Designing a minibinder for a DNA repair methyltransferase

The exposed edge of a β-strand poses a double chemical problem: its backbone needs hydrogen-bond partners, while nearby nonpolar side chains are best hidden from water. An 83-residue minibinder faced such a site on methylated-DNA--[protein]-cysteine S-methyltransferase from Alphaproteobacteria. All structures and binding effects here were computed, not measured, and may be mistaken.

Target sequence: MIAVSSRSHLHLLEFIDRKGLPSELKRLQITLKERIGIGRLPPSEQAAEELSHYFAARSSLFQTPLALSGSPFTQQVWHALRQIPAGETRSYSEVAREIGRPQATRAVARANGANQIALMIPCHRVIGADGSLTGYGGGLWRKQRLIEIERKLKERHQDQANGISA

Starting binder: GRVRFEFRHGRRRIVVDLNIPPDRAEATQEQLLEVLRVIFGDPRVRATRPPRPAPPPPDGAPSVFHQAIRPPGDDDDEDVEQQ

In silico complex, binder last:
Amino acid sequence: MIAVSSRSHLHLLEFIDRKGLPSELKRLQITLKERIGIGRLPPSEQAAEELSHYFAARSSLFQTPLALSGSPFTQQVWHALRQIPAGETRSYSEVAREIGRPQATRAVARANGANQIALMIPCHRVIGADGSLTGYGGGLWRKQRLIEIERKLKERHQDQANGISA
Amino acid sequence: GRVRFEFRHGRRRIVVDLNIPPDRAEATQEQLLEVLRVIFGDPRVRATRPPRPAPPPPDGAPSVFHQAIRPPGDDDDEDVEQQ
């Protein structure tokens, strides 16, 4: 993955093979009015540590501070996505309903696809109402794998926390 | 799997190791090259080798290529190696 951070916030986290990544980085430089260059800063180091726990299926907790840039509507969608627990999914229409915009399903899908911080804004948890994966900037094979990791993570967490609840 | 990519920008050698599907290695190299050209603001970044299997990470470090907004200090003449 590639991470872009300031000294205080993570601004971008993407799979390196995401289609359109060079254009996304150009747009980020324009929006920030700053140069981006090779370097490690505390938010990207924290993100890398949290990702190692995630891909090891040990935790889905992300506490890295995020800097979000997008329209108020797009940020509203991203906020709603962050409320979806690991191991659960939502439809695009359910997300549209949750933000009080039940007629905005296609706009929700566009905002979902405009996500610049993979995993920590869990756009991979939004699927078609028929259960189809529909699309993902990192590829459908990766979207399926991420959902599977999170289902395993939820099962392990429930077993560890509530193994006696039977 | 882990794949090693190698590039050059002027005198600087850049080595990036990523955990990706091996059948995406060539497409990933092309995209990484464009990413580096954006980052350096210079079209003269070039791939120096085909993608190849990467060695295991020295201490199990995650596969993240770190970029900084207004990077801390000057990166001139230093080789860059990230996982």
């Amino acid at each position: 993955m590639i991470a872009v951070s300031s000294r205080s916030h993570l601004h971008l986290l993407e799979f390196i093979d995401r289609k359109g990544l060079p254009s996304e980085l150009k747009r980020l430089q324009i929006t920030l009015k700053e140069r981006i260059g090779i370097g490690r800063l505390p938010p990207s180091e924290q993100a890398a540590e949290e990702l190692s726990h995630y891909f090891a299926a040990r935790s889905s907790l992300f506490q890295t501070p995020l800097a979000l840039s997008g329209s108020p509507f797009t940020q509203q969608v991203w906020h709603a996505l962050r409320q979806i627990p690991a191991g659960e999914t939502r439809s695009y229409s359910e997300v549209a309903r949750e933000i009080g915009r039940p007629q905005a399903t296609r706009a929700v899908a566009r905002a979902n696809g405009a996500n610049q911080i993979a995993l920590m804004i869990p756009c991979h948890r939004v699927i078609g109402a028929d259960g189809s994966l529909t699309g993902y900037g990192g590829g459908l094979w990766r979207k399926q794998r991420l959902i599977e990791i999170e289902r395993k993570l939820k099962e392990r967490h429930q077993d560890q926390a509530n193994g006696i609840s039977a | 799997g882990r794949v090693r990519f190698e590039f050059r920008h002027g005198r600087r050698r850049i080595v990036v190791d990523l955990n990706i599907p091996p059948d995406r290695a060539e497409a990933t190299q092309e995209q990484l090259l464009e990413v580096l050209r954006v980052i350096f603001g210079d079209p003269r970044v070039r791939a120096t080798r085909p993608p190849r299997p990467a060695p295991p990470p020295p201490d199990g470090a995650p596969s993240v290529f770190h970029q900084a907004i207004r990077p801390p200090g000057d990166d001139d003449d230093e080789d860059v190696e990230q996982q």

In the starting model, the binder's third strand paired with two target segments, Met1 to Ser5 and Gly37 to Gly39. Its first helix lay against target Ile16, Leu21, Pro22 and Leu25. Each variant was made from the running best, initially this design.

1. Judged against the running best, the Q31F and R70A variant's predicted hold on the target was looser. In the binder's first helix, Gln31 had hydrogen-bonded to the backbone of target Ile16 and Arg18, whereas phenylalanine could only rest against that loop. Binder Ala70 kept a backbone bond to target Arg35 but lost arginine's salt bridge to Glu34. Either polar loss could have mattered, and neither mutation was kept.

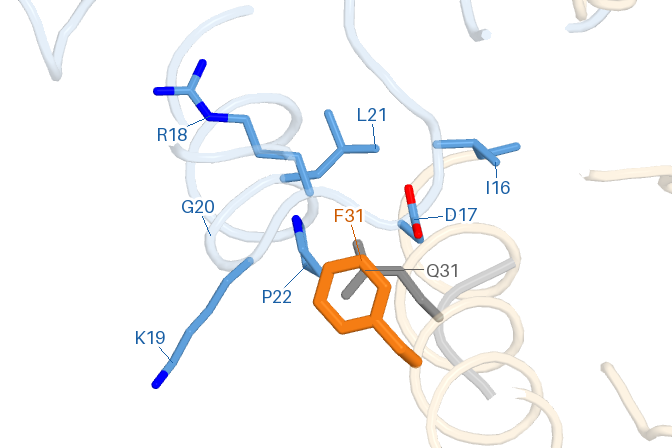
Q31F near target Ile16, Arg18 and Pro22, with the old side chain gray, the new one orange and target residues blue. Throughout, dashed lines are the polar contacts of just the one model drawn; a bond that most other predictions lack is treated as absent in the text.

2. For L36R with I69N, predicted binding moved sharply downward. Ile69, on the binder's third strand, had nestled among target Val4, Ser6, His11 and Leu32, while helical Leu36 had no steady partner. The variant could not be placed reliably, so its contacts were unknown. Asparagine may have suited that partly nonpolar niche poorly, or arginine may have disturbed the binder's fold. Both were dropped.

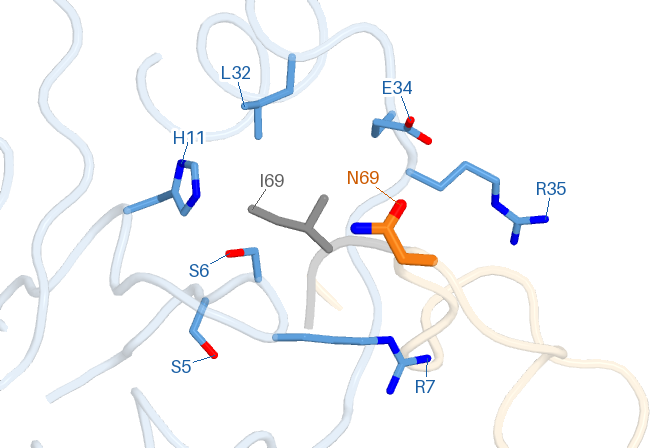
I69N, laid onto the earlier design's pose, near target Ser6, His11 and Leu32.

3. L18Q and L32V made predicted binding much stronger. On the binder's second strand, Gln18 preserved leucine's contact with target Ile16 and added a hydrogen bond to the Met1 backbone. The smaller Val32 in the binder's helix still touched Ile16, and elsewhere binder Ile14 reached target Ile38. Satisfying a backbone polar group plausibly helped, although the two mutations were not separated. This variant became the running best.

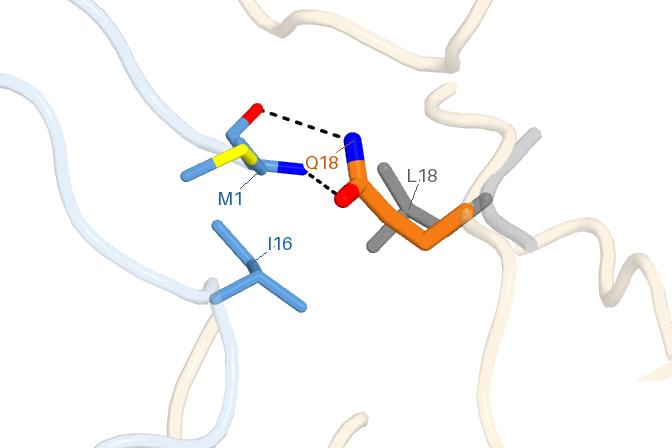
L18Q beside target Met1 and Ile16.

4. With F65L and Q67L in place, modelled binding was stronger than for the running best. Both third-strand positions retained their backbone pairing. Binder Leu65 still met target Ile2 but no longer Ile38. Binder Leu67 gave up glutamine's hydrogen bond to the Ile38 backbone while staying among target Ile2, Val4, Ile36 and Ile38. Those greasy neighbors probably suited leucine better than an amide, though the gain belonged to the pair. Both were carried forward.

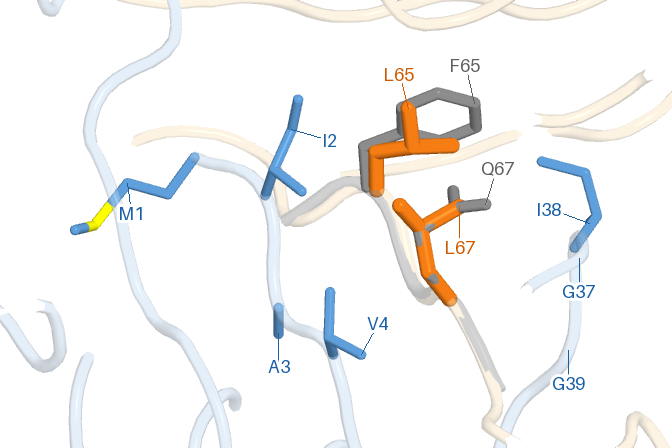
Q67L and F65L with target Ile2, Val4 and Ile38.

5. H66S with E81Y, set against the running best, was predicted to be equivalent. Binder Ser66 lost histidine's hydrogen bonds to target Arg40 and Ser44 but kept the strand's backbone link to Gly39. On the binder's fourth strand, Glu81 had only grazed Arg40, and tyrosine found no lasting partner. The histidine's bonds thus appeared dispensable, and the running best was unchanged.

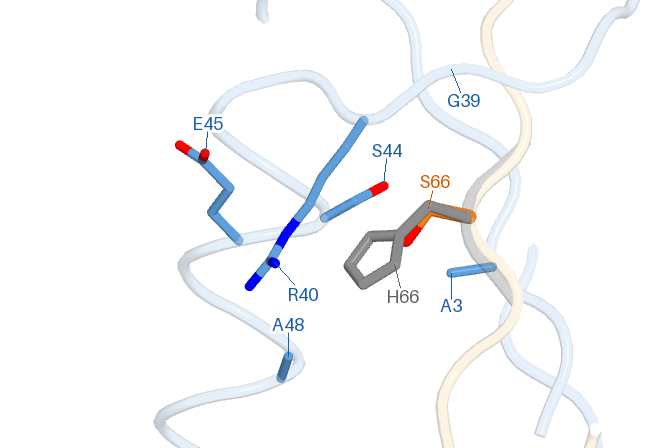
H66S near target Gly39, Arg40 and Ser44.

6. After Q18M and P62V, the computed affinity was far lower. In the running best, binder Gln18 hydrogen-bonded to target Asp17 and the backbones of Met1 and Ile16. Methionine lay against Ile16 and Asp17 without those bonds. In a binder loop, Val62 kept proline's contact with target Phe55 but exchanged Met1 for Leu51. Losing the amide was a likely cause, though a more flexible loop could have contributed. The pair was discarded.

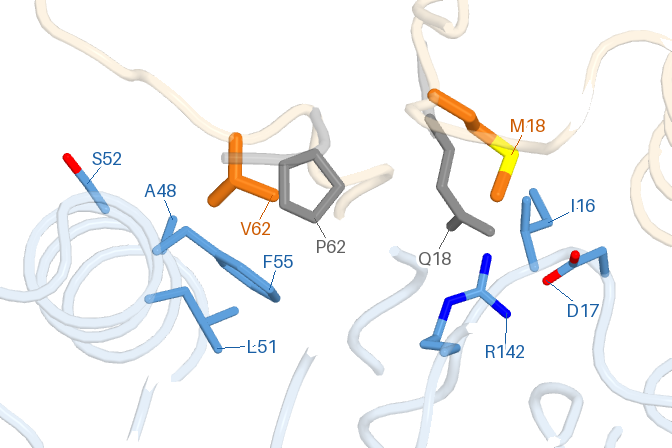
Q18M and P62V with target Ile16, Asp17, Leu51 and Phe55.

7. Judged against the running best, the L65F and P71I variant's predicted hold was neither firmer nor looser. The restored binder Phe65 regained target Ile38, while binder Phe40 lost it. Loop residue Pro71 had scarcely reached the target, and isoleucine made no stable contact. The variant was not adopted, but it hinted that the earlier gain owed more to Q67L than to F65L.

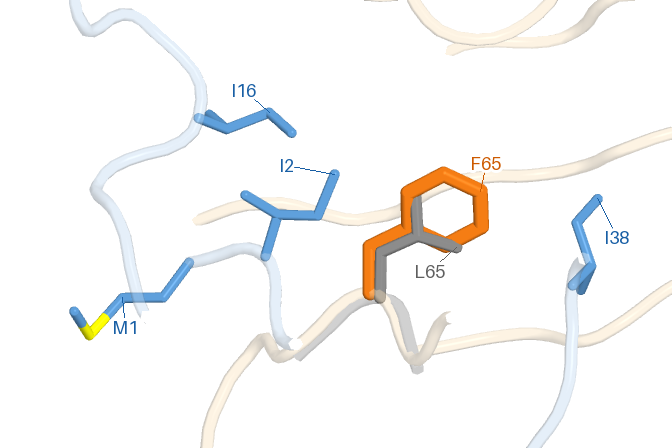
L65F beside target Met1, Ile2 and Ile38.

8. For A68T with P71Y, predicted binding moved in neither direction. Binder Thr68 maintained the strand's backbone bond to target Gly37 and added Arg40 to its neighbors, and binder Tyr71 reached target Glu34. Meanwhile, binder Ile69 lost touch with target Val4. Extra contact with flexible, charged side chains may have been worth little, and neither mutation was retained.

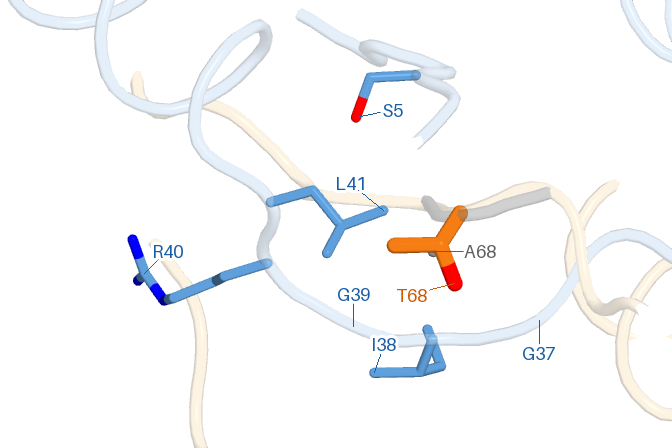
A68T near target Gly37, Gly39, Arg40 and Leu41.

9. D59E and V64Y made no appreciable difference to modelled binding. Both lay in the loop before the binder's third strand. Asp59 had hydrogen-bonded to target Ser52 and Ala56, whereas glutamate had no persistent contact. Binder Tyr64 extended valine's contact with target Ala48 to Met1 and Leu51. Gains and losses may have cancelled, or both were minor. The running best stood.

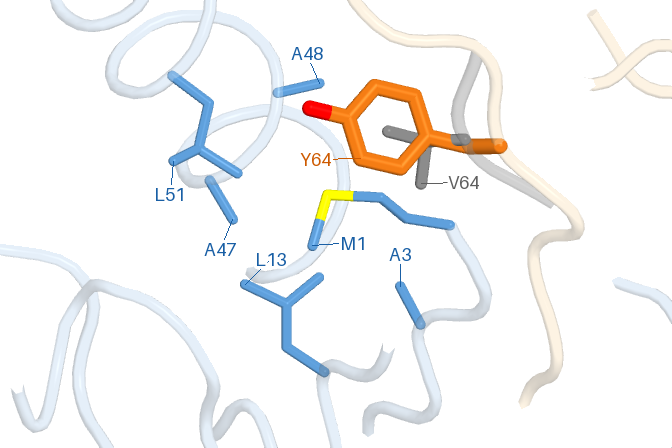
V64Y beside target Met1, Ala48 and Leu51.

10. With I20K and I69H in place, binding was predicted to be much weaker than for the running best. Lys20, on the binder's second strand, turned a simple contact with target Asp17 into a salt bridge. Binder His69 kept the backbone bond to target Ser5 but lost isoleucine's packing against Val4, His11 and Glu34. A polar replacement for Ile69 had again accompanied a large loss, suggesting that its nonpolar fit mattered, although lysine could have shared the blame. Both were rejected.

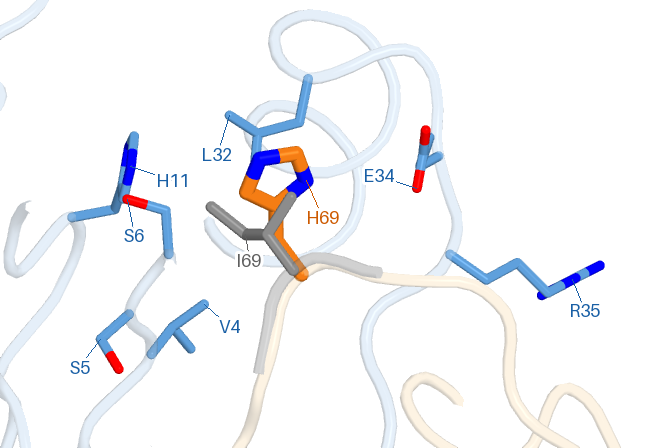
I69H among target Val4, Ser6, His11 and Leu32.

11. G60A with L67F, compared with the running best, was computed to be equivalent. Binder loop position 60 only brushed target Phe55 with either residue. Binder Phe67 preserved the strand pairing and the contacts with target Ile2, Val4 and Ile38, trading Ile36 for Gly37. This patch apparently accepted a larger hydrophobic group without rewarding it, and the running best remained.

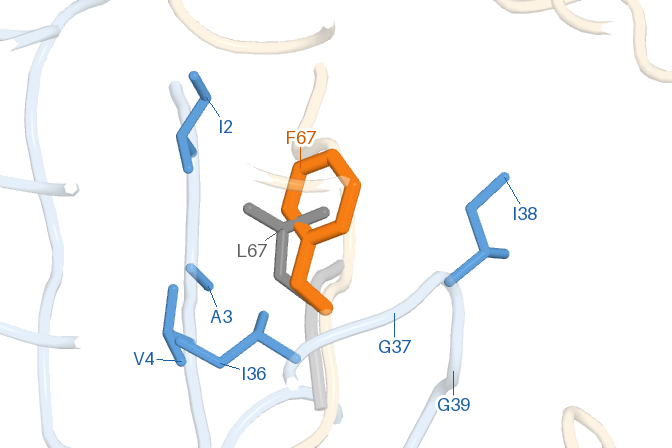
L67F among target Ile2, Val4, Ile36 and Ile38.

12. After Q31W and L67S, the expected affinity was lower. Binder Trp31 lay against target Lys19, Gly20 and Pro22, without glutamine's bonds to the Ile16 and Arg18 backbones. Binder Ser67 gained a hydrogen bond to the target Gly37 backbone, but of leucine's nonpolar partners it kept only Val4. Either the missing amide or the reduced hydrophobic cover could have explained the decline. Neither mutation was kept.

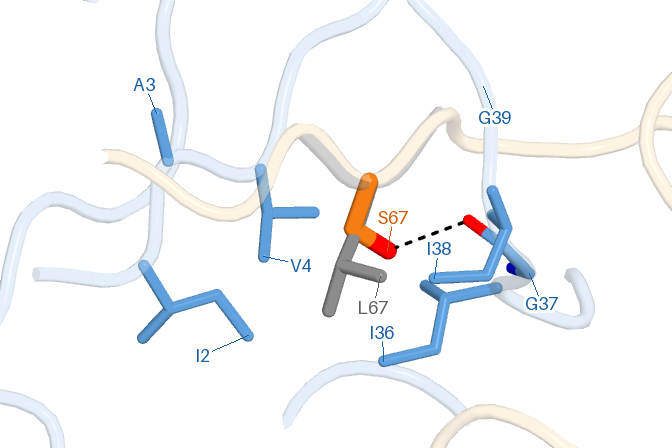
L67S near target Ile2, Val4, Gly37 and Ile38.

13. Judged against the running best, the P62E and R70E variant's modelled hold was neither firmer nor looser. Binder Glu62 still touched target Phe55, though no longer Met1. Binder Glu70 brought a like charge close to target Glu34 while keeping the backbone bond to Arg35. Arg70 had already lost its salt bridge in the running best, and water may have screened the new repulsion. These loop mutations were set aside.

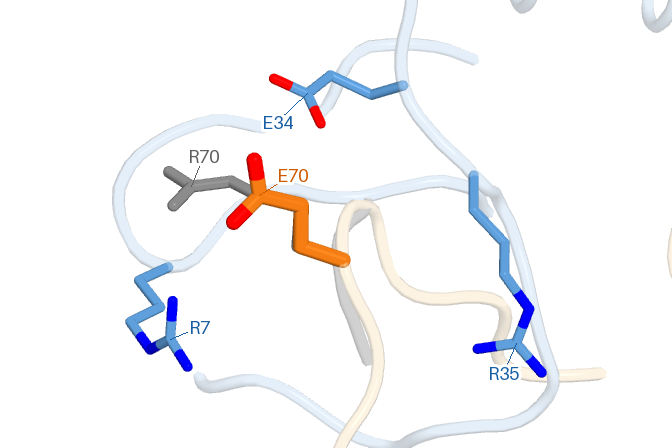
R70E near target Arg7, Glu34 and Arg35.

14. For N19Y with R70I, predicted binding stayed about level. On the binder's second strand, Tyr19 bonded to target Arg142 through its backbone, just as asparagine had. Binder Ile70 lost contact with target Glu34 but retained the backbone bond to Arg35. Both positions seemed to act mainly through the main chain, which would explain their tolerance. The running best was retained.

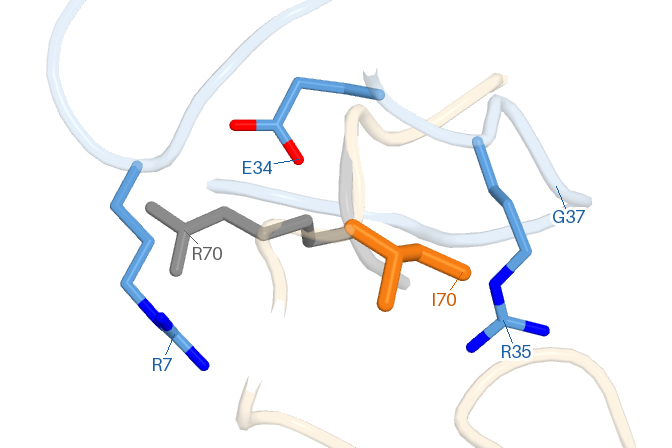
R70I beside target Glu34 and Arg35.

15. V32K and D75A made computed binding much weaker. Binder Lys32 still touched target Ile16, but binder Gln18 lost its bond to target Met1 and its packing against Ile16, and binder Gln31 lost its bond to the Ile16 backbone. Asp75, in a binder loop, had only skimmed target Arg35, and alanine had no steady contact. A long, charged side chain beside Ile16 was therefore the likelier cause, perhaps by unsettling its neighbors. Both mutations were dropped.

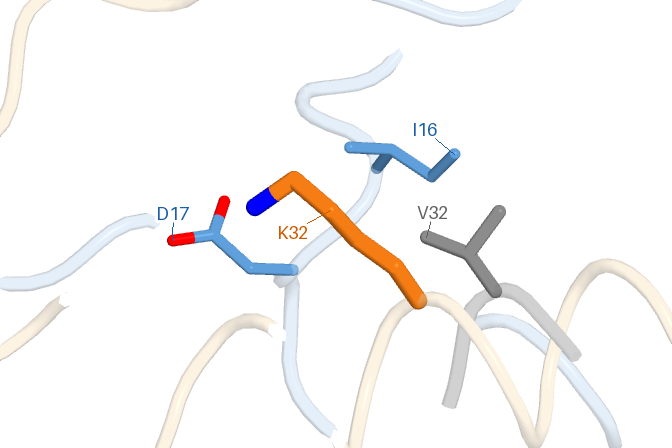
V32K beside target Ile16 and Asp17.

The best design overall was variant 4, which carried L18Q, L32V, F65L and Q67L. It was predicted to bind far better than the start, with a confidently modelled interface.

Final binder: GRVRFEFRHGRRRIVVDQNIPPDRAEATQEQVLEVLRVIFGDPRVRATRPPRPAPPPPDGAPSVLHLAIRPPGDDDDEDVEQQ

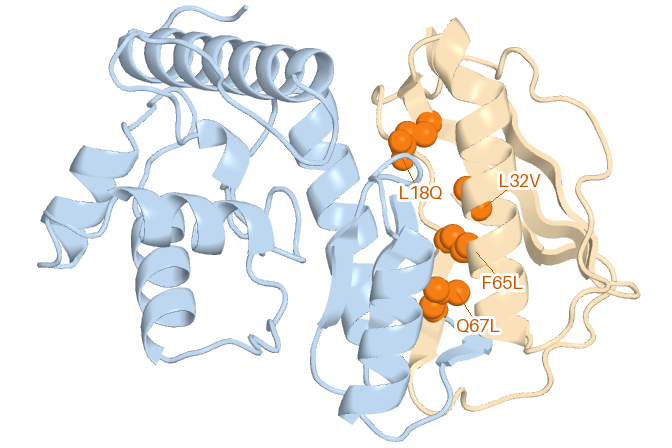
The final complex, with the target pale blue, the binder pale orange and side chains that differ from the start as orange spheres.

Because mutations came in pairs, the preferences of single positions remained inferences. The predictions favored a binder whose third strand paired with the target's backbone and covered the adjoining nonpolar surface. That meant leucine or phenylalanine at binder position 67, against target Ile2, Val4 and Ile38, and isoleucine at 69, against target Val4, His11 and Leu32. Around target Ile16, they favored glutamines at binder positions 18 and 31 to hydrogen-bond with the target's backbone, with a compact nonpolar residue such as valine at 32.

Binder positions 19, 65, 66, 68 and 70 tolerated substitutions that left their backbone bonds intact, and added loop contacts brought no net predicted gain. The changes to avoid, according to these predictions, were polar residues at 67 or 69, hydrophobic replacements for the two glutamines, and a long, charged side chain at 32.